Designing a minibinder against Listeria osmotically inducible protein C

The target is osmotically inducible protein C from Listeria, or possibly one domain of it: MHLAKQGDTIELFHEDGNWKLKKETGFSPIQMTVAAAAACSGYVYAKILKKKRIPYEKLEIEVDYTQNLDAAVHVIQSIDIHFELAIAAEHQEQAEKSLKLVKKGCPVVQSLNPEIQITEHVKFVSN

The starting binder has 64 residues: PSAMDRVRALGREAMREVRALLRGGESPDDVILDFAVAGAIIAELDGDPDALALVARTVRRLRQ

A model of the two together, with the target as the first chain:
């Protein structure tokens, strides 16, 4: 993994195109941290559903976050992860009850400061 | 904490829940499945075959 400053922007090198780690032209380091937590949680949720034999489609994730503006360093305070997917009605209760397992299996979430409040939500949609 | 340590902690929590459900006359099957799923994901992500074996052994204990 290679990063370098390219003008005023630090970029993460990738053969299919570099990732600009600046808010104005890509995603800031804070946004990338939040996105990593959300994506890791999405992969874990998908693995849980597969292990429980719950078919799903159209997995989408919205994620919101806050920072502690009262601290000297504006650390991440909360991350709110909203899953949206299509699951048959007979499986929806079990899929929702399985949300509590997501944090337990997510290495990115488990690597973050435990003071960060991380929540998961799910909304079911039609195919 | 290591994958083994995390699986052990999940196992202790699952055992307490199973015992409470059995005292209340309720099935522990969902708690056992949830432990097995979470433990297996932890072990597989770390590539720790000893943690995966601990998951299997703990499931057998939870069912006794």
């Amino acid at each position: 993994m290679h990063l370098a400053k390219q003008g005023d922007t630090i970029e993460l090198f990738h053969e299919d195109g570099n990732w600009k780690l600046k808010k104005e032209t890509g995603f800031s380091p804070i946004q990338m941290t939040v996105a990593a937590a959300a994506a890791c949680s999405g992969y874990v949720y998908a693995k849980i559903l597969k292990k429980k034999r719950i078919p799903y489609e159209k997995l989408e994730i919205e994620v919101d976050y806050t920072q502690n503006l009262d601290a000297a360093v504006h650390v991440i305070q909360s991350i709110d992860i909203h899953f949206e997917l299509a699951i048959a009605a007979e499986h929806q209760e079990q899929a929702e009850k399985s949300l509590k397992l997501v944090k337990k299996g997510c290495p990115v979430v488990q690597s973050l400061n435990p003071e960060i409040q991380i929540t998961e939500h799910v909304k079911f949609v039609s195919n | 904490p290591s994958a083994m340590d995390r699986v052990r902690a999940l196992g202790r929590e699952a055992m307490r829940e199973v015992r409470a459900l059995l005292r209340g006359g309720e099935s522990p099957d969902d708690v056992i499945l949830d432990f097995a799923v979470a433990g297996a994901i932890i072990a597989e992500l770390d590539g720790d075959p000893d943690a995966l074996a601990l998951v299997a052994r703990t499931v057998r204990r939870l069912r006794q």

The site is helical and rich in lysine. Target K47, K51, K52, K100 and K104 offer charged tips and greasy stems, alongside V44, I48, Q94, L101, G105 and P107. The binder faces it with L10 and E13 on helix 1, and L33, D34, V37, I41, I42, E44 and L45 on helix 2.

All structures and binding outcomes here are computed predictions, not measurements. Each round mutates the baseline, the best binder so far.

Round 1. Consider L10M with D34W. Does the pair raise, lower, or preserve predicted binding? Result: Lowers it sharply. In the baseline, L10 rests against target K104, while D34 forms salt bridges with target K52 and K100 and touches L101. The variant has no reliable bound pose. Trading a doubly paired carboxylate for a bulky indole is a plausible cause, but the two mutations cannot be judged separately. Neither is kept.

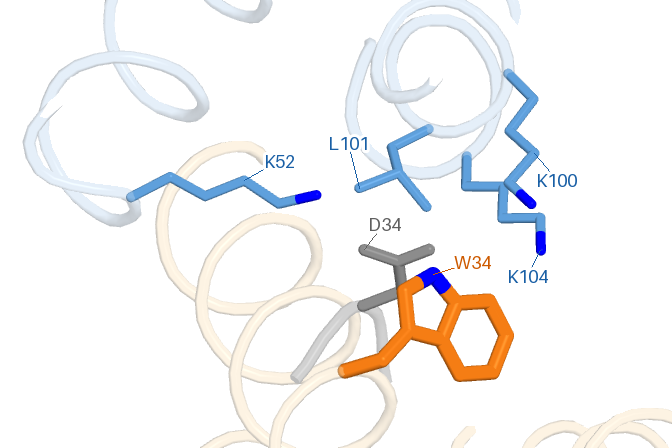
D34W with target K52, K100, L101 and K104, showing the old side chain in gray, the new one in orange and target residues in blue. Dashes in these pictures mark polar contacts in a single prediction; only those that persist from model to model count as bonds in the text.

Round 2. Is predicted binding increased, decreased, or unchanged by E13L with E44R? Result: Greatly decreased. E13 pairs with target K104, and E44 with target K51. Leucine removes one negative charge and arginine reverses the other, which probably suits these lysines poorly. The variant cannot be placed with confidence, and the baseline stays.

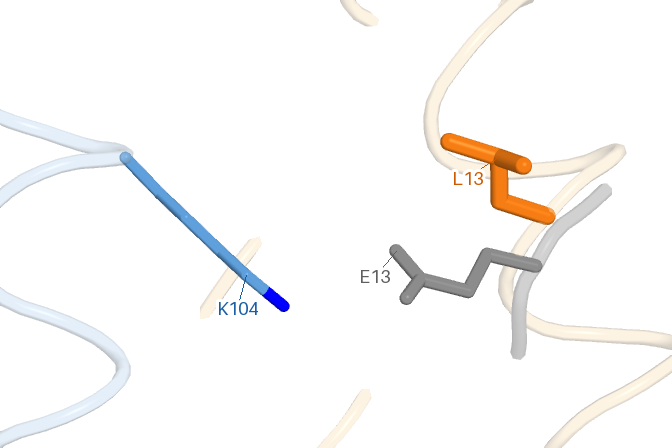
E13L with target K104.

Round 3. How would you characterise the outcome of I41Q with I42Q? Result: Severely impaired predicted binding. I41 nestles among target K47, I48, K51 and G105, and I42 lies against target K104. With two glutamines, no dependable pose emerges, suggesting that polar amides cannot replace this hydrophobic packing. Both isoleucines remain.

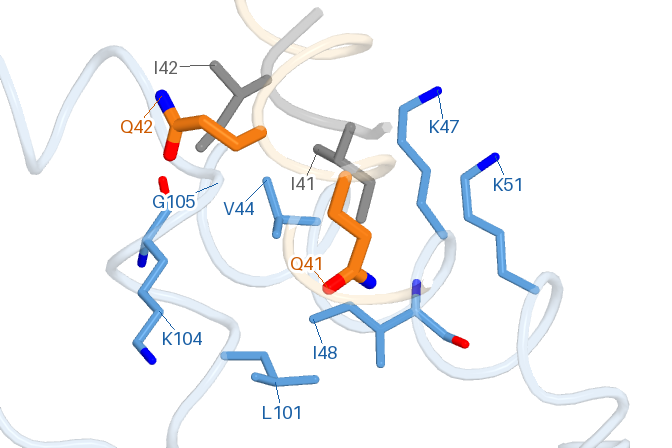
I41Q and I42Q with target K47, I48, K51, K104 and G105.

Round 4. Consider I42W. Does it raise, lower, or preserve modelled binding? Result: Lowers it. Isoleucine contacts target K104, whereas the tryptophan variant's placement is uncertain. Both residues are hydrophobic, so the ring's size or shape may be the difficulty. I42 stays.

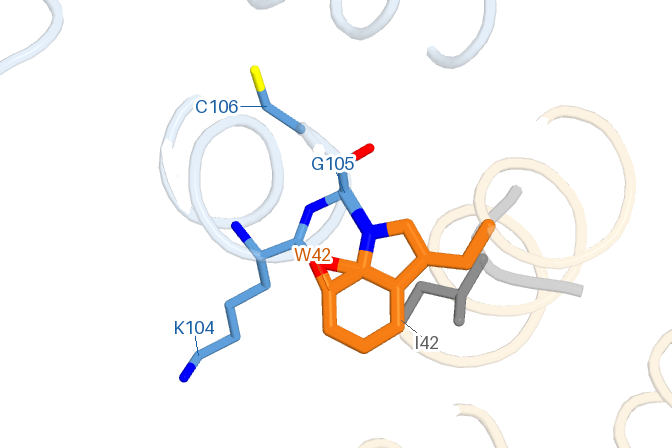
I42W with target K104, G105 and C106.

Round 5. Would you classify predicted binding after L45Q as increased, decreased, or unchanged? Result: Increased. Leucine sits against target P107. Glutamine keeps that contact and adds a hydrogen bond to the backbone of target G105, which likely explains the gain, since a leucine side chain cannot form one. Q45 joins the baseline.

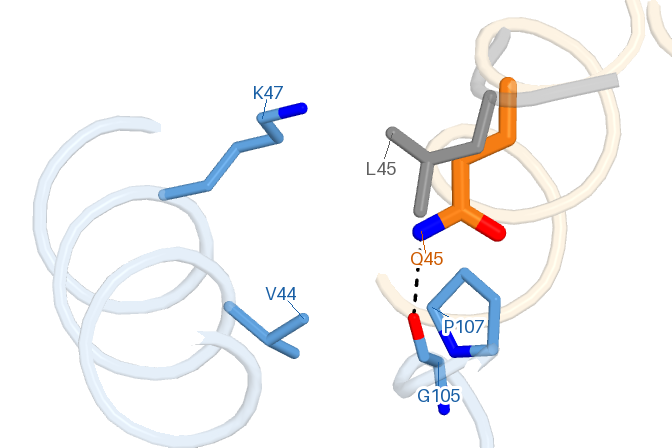
L45Q with target V44, K47, G105 and P107.

Round 6. What is the binding outcome of R6I with Q45M? Result: Binding is predicted to be far weaker. In this baseline, R6 on helix 1 hydrogen-bonds to the backbone of target K104, as Q45 does to that of G105. Neither replacement side chain can donate such a bond, which may be why no convincing complex forms. Both mutations are dropped.

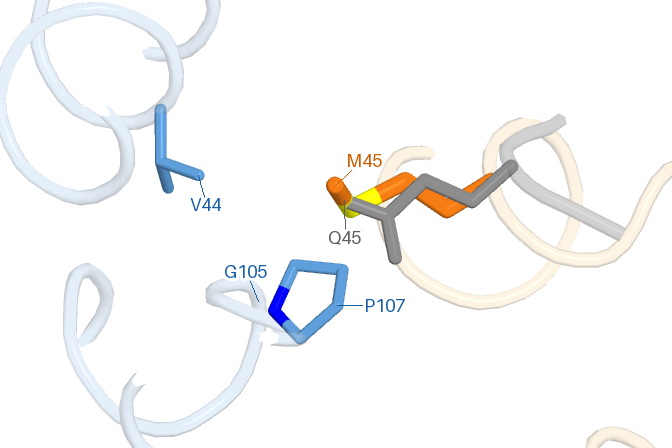
Q45M with target V44, G105 and P107.

Round 7. Consider V37T. Does it raise, lower, or preserve expected binding? Result: Lowers it. V37 fits against target I48, K51 and K52. Threonine keeps the first two contacts but exchanges K52 for L101. The side chains are similar in size, so the cost may come from putting a hydroxyl in a greasy spot. V37 is retained.

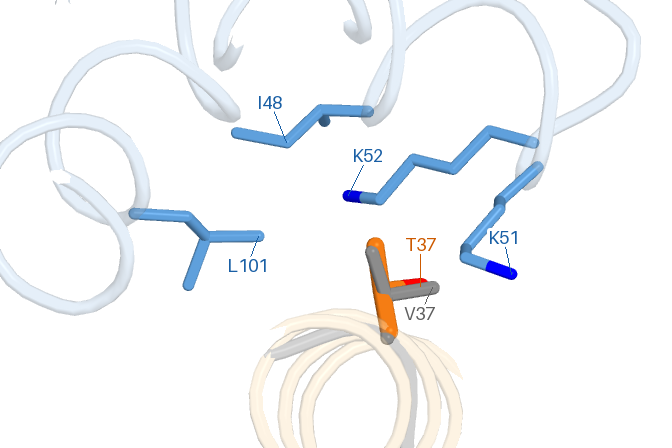
V37T with target I48, K51, K52 and L101.

Round 8. Does A40E leave computed binding increased, decreased, or unchanged? Result: Increased. A40, on helix 2, only grazes target K51. The longer glutamate reaches it to form a salt bridge, apparently giving that lysine a useful second acidic partner beside binder E44. E40 is carried forward with Q45.

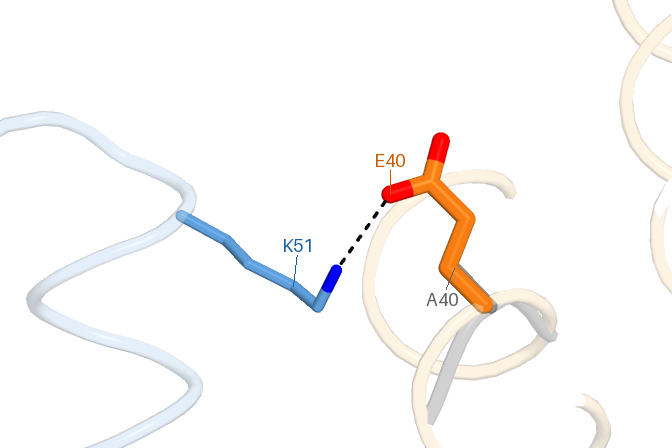
A40E with target K51.

Round 9. How would you characterise the outcome of L10V? Result: Impaired predicted binding. Leucine reaches target K104, but the shorter valine makes no lasting target contact. Binder R6 also loses its hydrogen bond to the K104 backbone, so L10 may help position helix 1 in this baseline. The leucine stays.

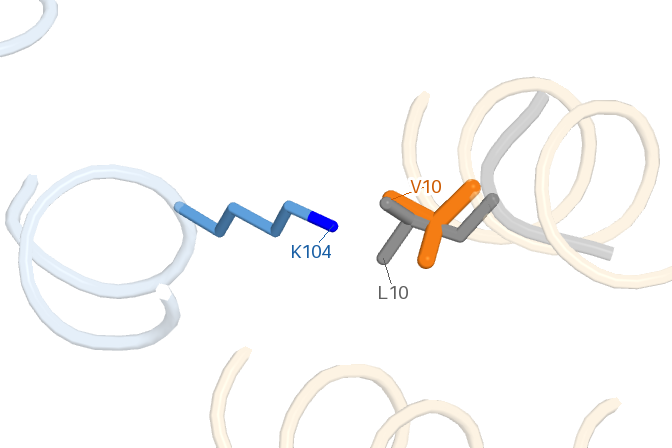
L10V with target K104.

Round 10. Consider L33S with V37E. Does the pair raise, lower, or preserve predicted binding? Result: Lowers it greatly. L33 leans on target K52, and V37 on target I48, K51 and K52. The variant yields no trustworthy pose and is set aside. Serine offers less packing surface, and glutamate may bury a charge against I48, a cost that nearby lysines need not repay.

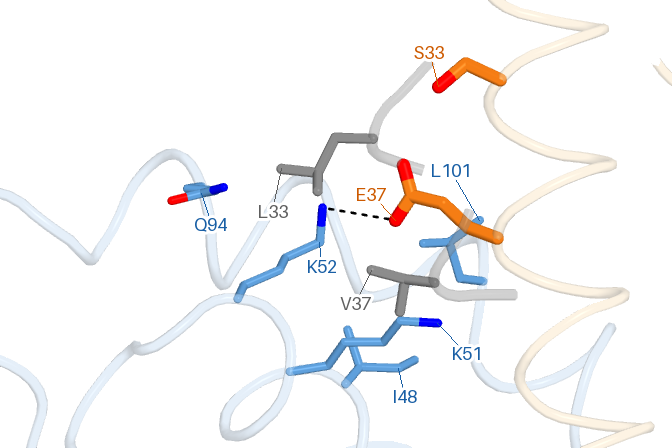
L33S and V37E with target I48, K51, K52, Q94 and L101.

Round 11. Is modelled binding increased, decreased, or unchanged by D34V with I41L? Result: Heavily decreased. Valine cannot reproduce the salt bridges from D34 to target K52 and K100, and leucine changes the branching where I41 meets target K47, I48 and K51. Either could matter, and the new pose is too uncertain to say which. The baseline holds.

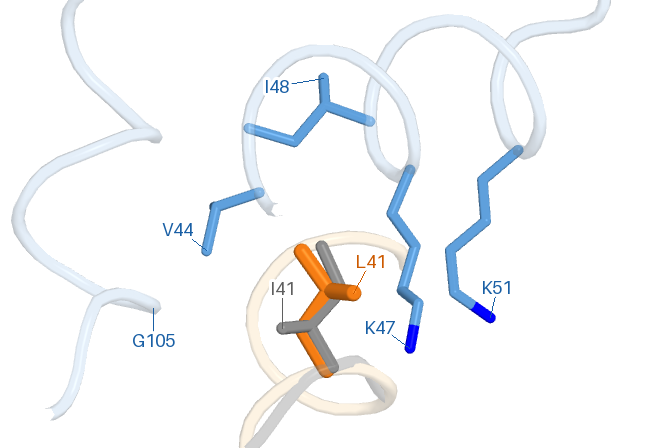
I41L with target V44, K47, I48, K51 and G105.

Round 12. What binding outcome follows L33D? Result: Impaired binding, by prediction. Aspartate replaces leucine's packing against target K52 with a salt bridge to it, while binder V37 loses its own K52 contact. An exposed ion pair competes with water, and here it seems worth less than the packing it displaces. L33 is kept.

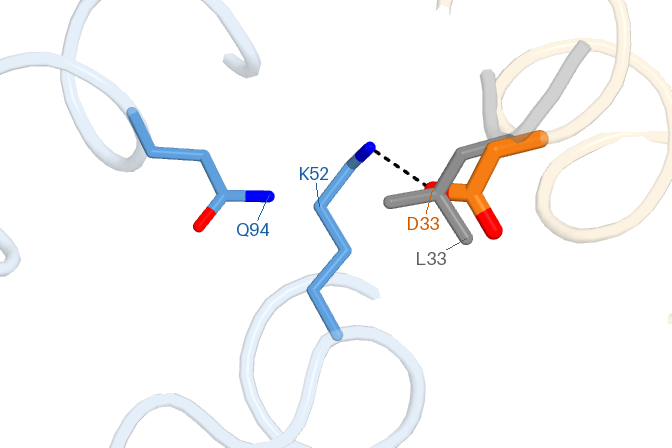
L33D with target K52 and Q94.

Round 13. Consider D34M. Does it raise, lower, or preserve computed binding? Result: Lowers it steeply. Methionine could in principle still touch target L101, but it has no charge for target K52 and K100, and no reliable pose remains. This single mutation shows that D34 matters in its own right, and lost charge also fits the tryptophan and valine variants. D34 stays.

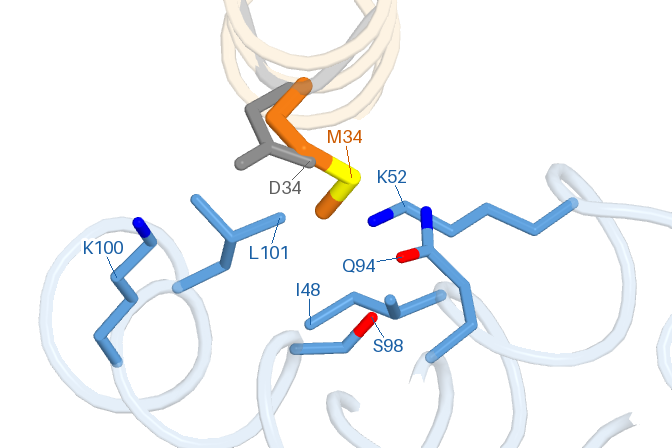
D34M with target K52, K100 and L101.

Round 14. Would you classify predicted binding after I42D with E44N as increased, decreased, or unchanged? Result: Greatly decreased. I42 now only brushes target K104, while E44 still pairs with target K51. Asparagine gives up that charge, and aspartate may destabilise helix 2 or sit badly in a nonpolar setting. Without a dependable pose, both explanations are tentative. Neither mutation is adopted.

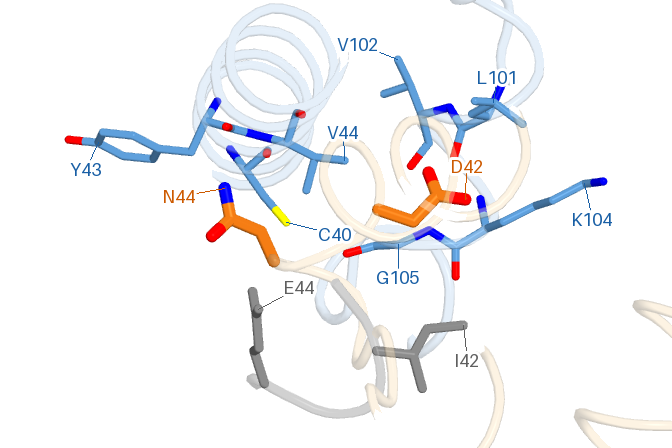
I42D and E44N with target V44, L101, K104 and G105.

Round 15. How would you characterise the outcome of E13W? Result: Impaired modelled binding. In this baseline, E13 makes only marginal contact with target K104. Tryptophan lies against that lysine, but binder R6 loses its hydrogen bond to the K104 backbone. The new packing apparently fails to cover the loss, and E13 remains.

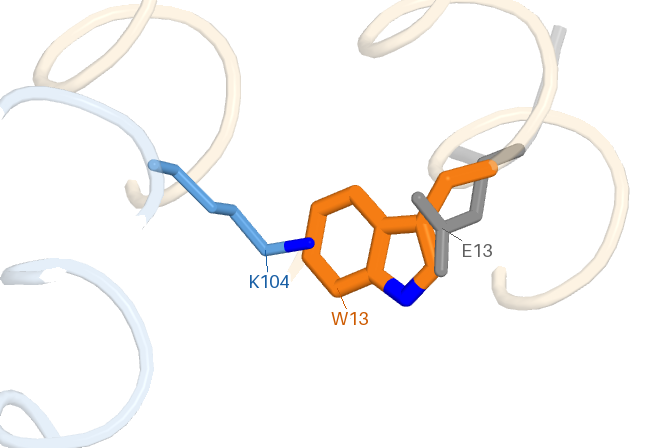
E13W with target K104.

Round 16. Consider A36R with A38L. Does the pair raise, lower, or preserve predicted binding? Result: Raises it. Neither alanine on helix 2 has a consistent target contact. L38 now packs against target K104, while R36 just skims target K51. Elsewhere, binder E40 gains packing against K51, and binder L10 loses its K104 contact. The added packing may explain the gain, though neither mutation is tested alone. Both are kept.

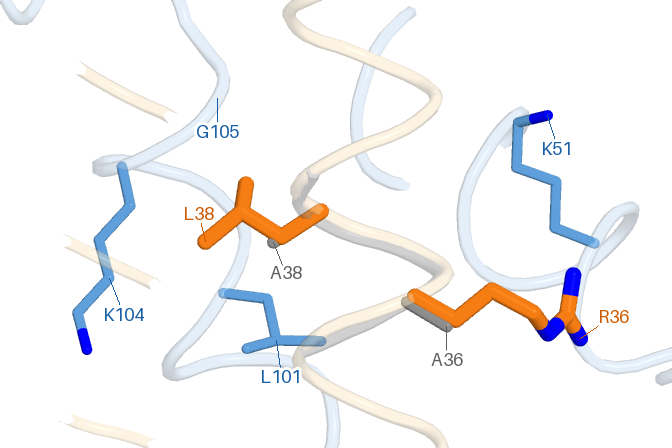
A36R and A38L with target K51, L101, K104 and G105.

The best design carries A36R, A38L, A40E and L45Q. It has a confidently modelled interface and is predicted to bind far better than the start.

Its sequence is: PSAMDRVRALGREAMREVRALLRGGESPDDVILDFRVLGEIIAEQDGDPDALALVARTVRRLRQ

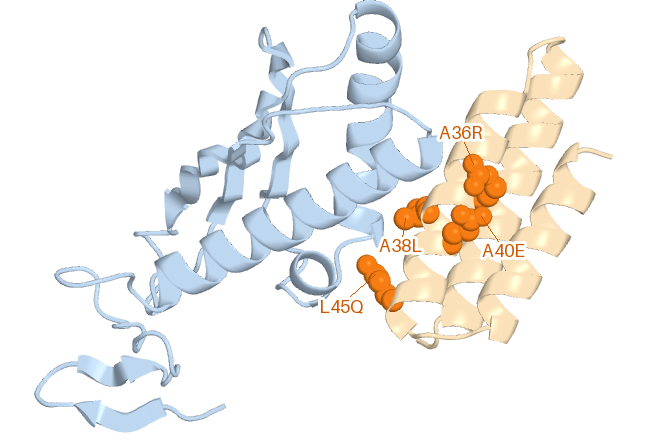
The final complex, with the target in pale blue, the binder in pale orange and side chains that differ from the start as orange spheres.

What does this target want from a binder? The predictions favor one main helix that engages both the tips and the stems of the target's lysines. Acidic side chains suit binder position 34, between target K52 and K100, and positions 40 and 44, beside target K51, although 44 is only tested in double mutations. Aliphatic side chains suit binder positions 33, 37 and 41, over target I48 and its neighbouring lysines, with the evidence for 41 also coming from pairs. Leucine at 38, introduced together with R36, covers target K104. At 45, the predictions prefer glutamine, which touches target P107 while bonding to the G105 backbone.

They disfavor removing the charge at binder position 34, making 33 or 37 polar, placing tryptophan at 13 or 42, and shortening L10 while it contacts target K104. A new salt bridge or packing contact can still accompany weaker predicted binding, so weigh each one against the contacts it displaces.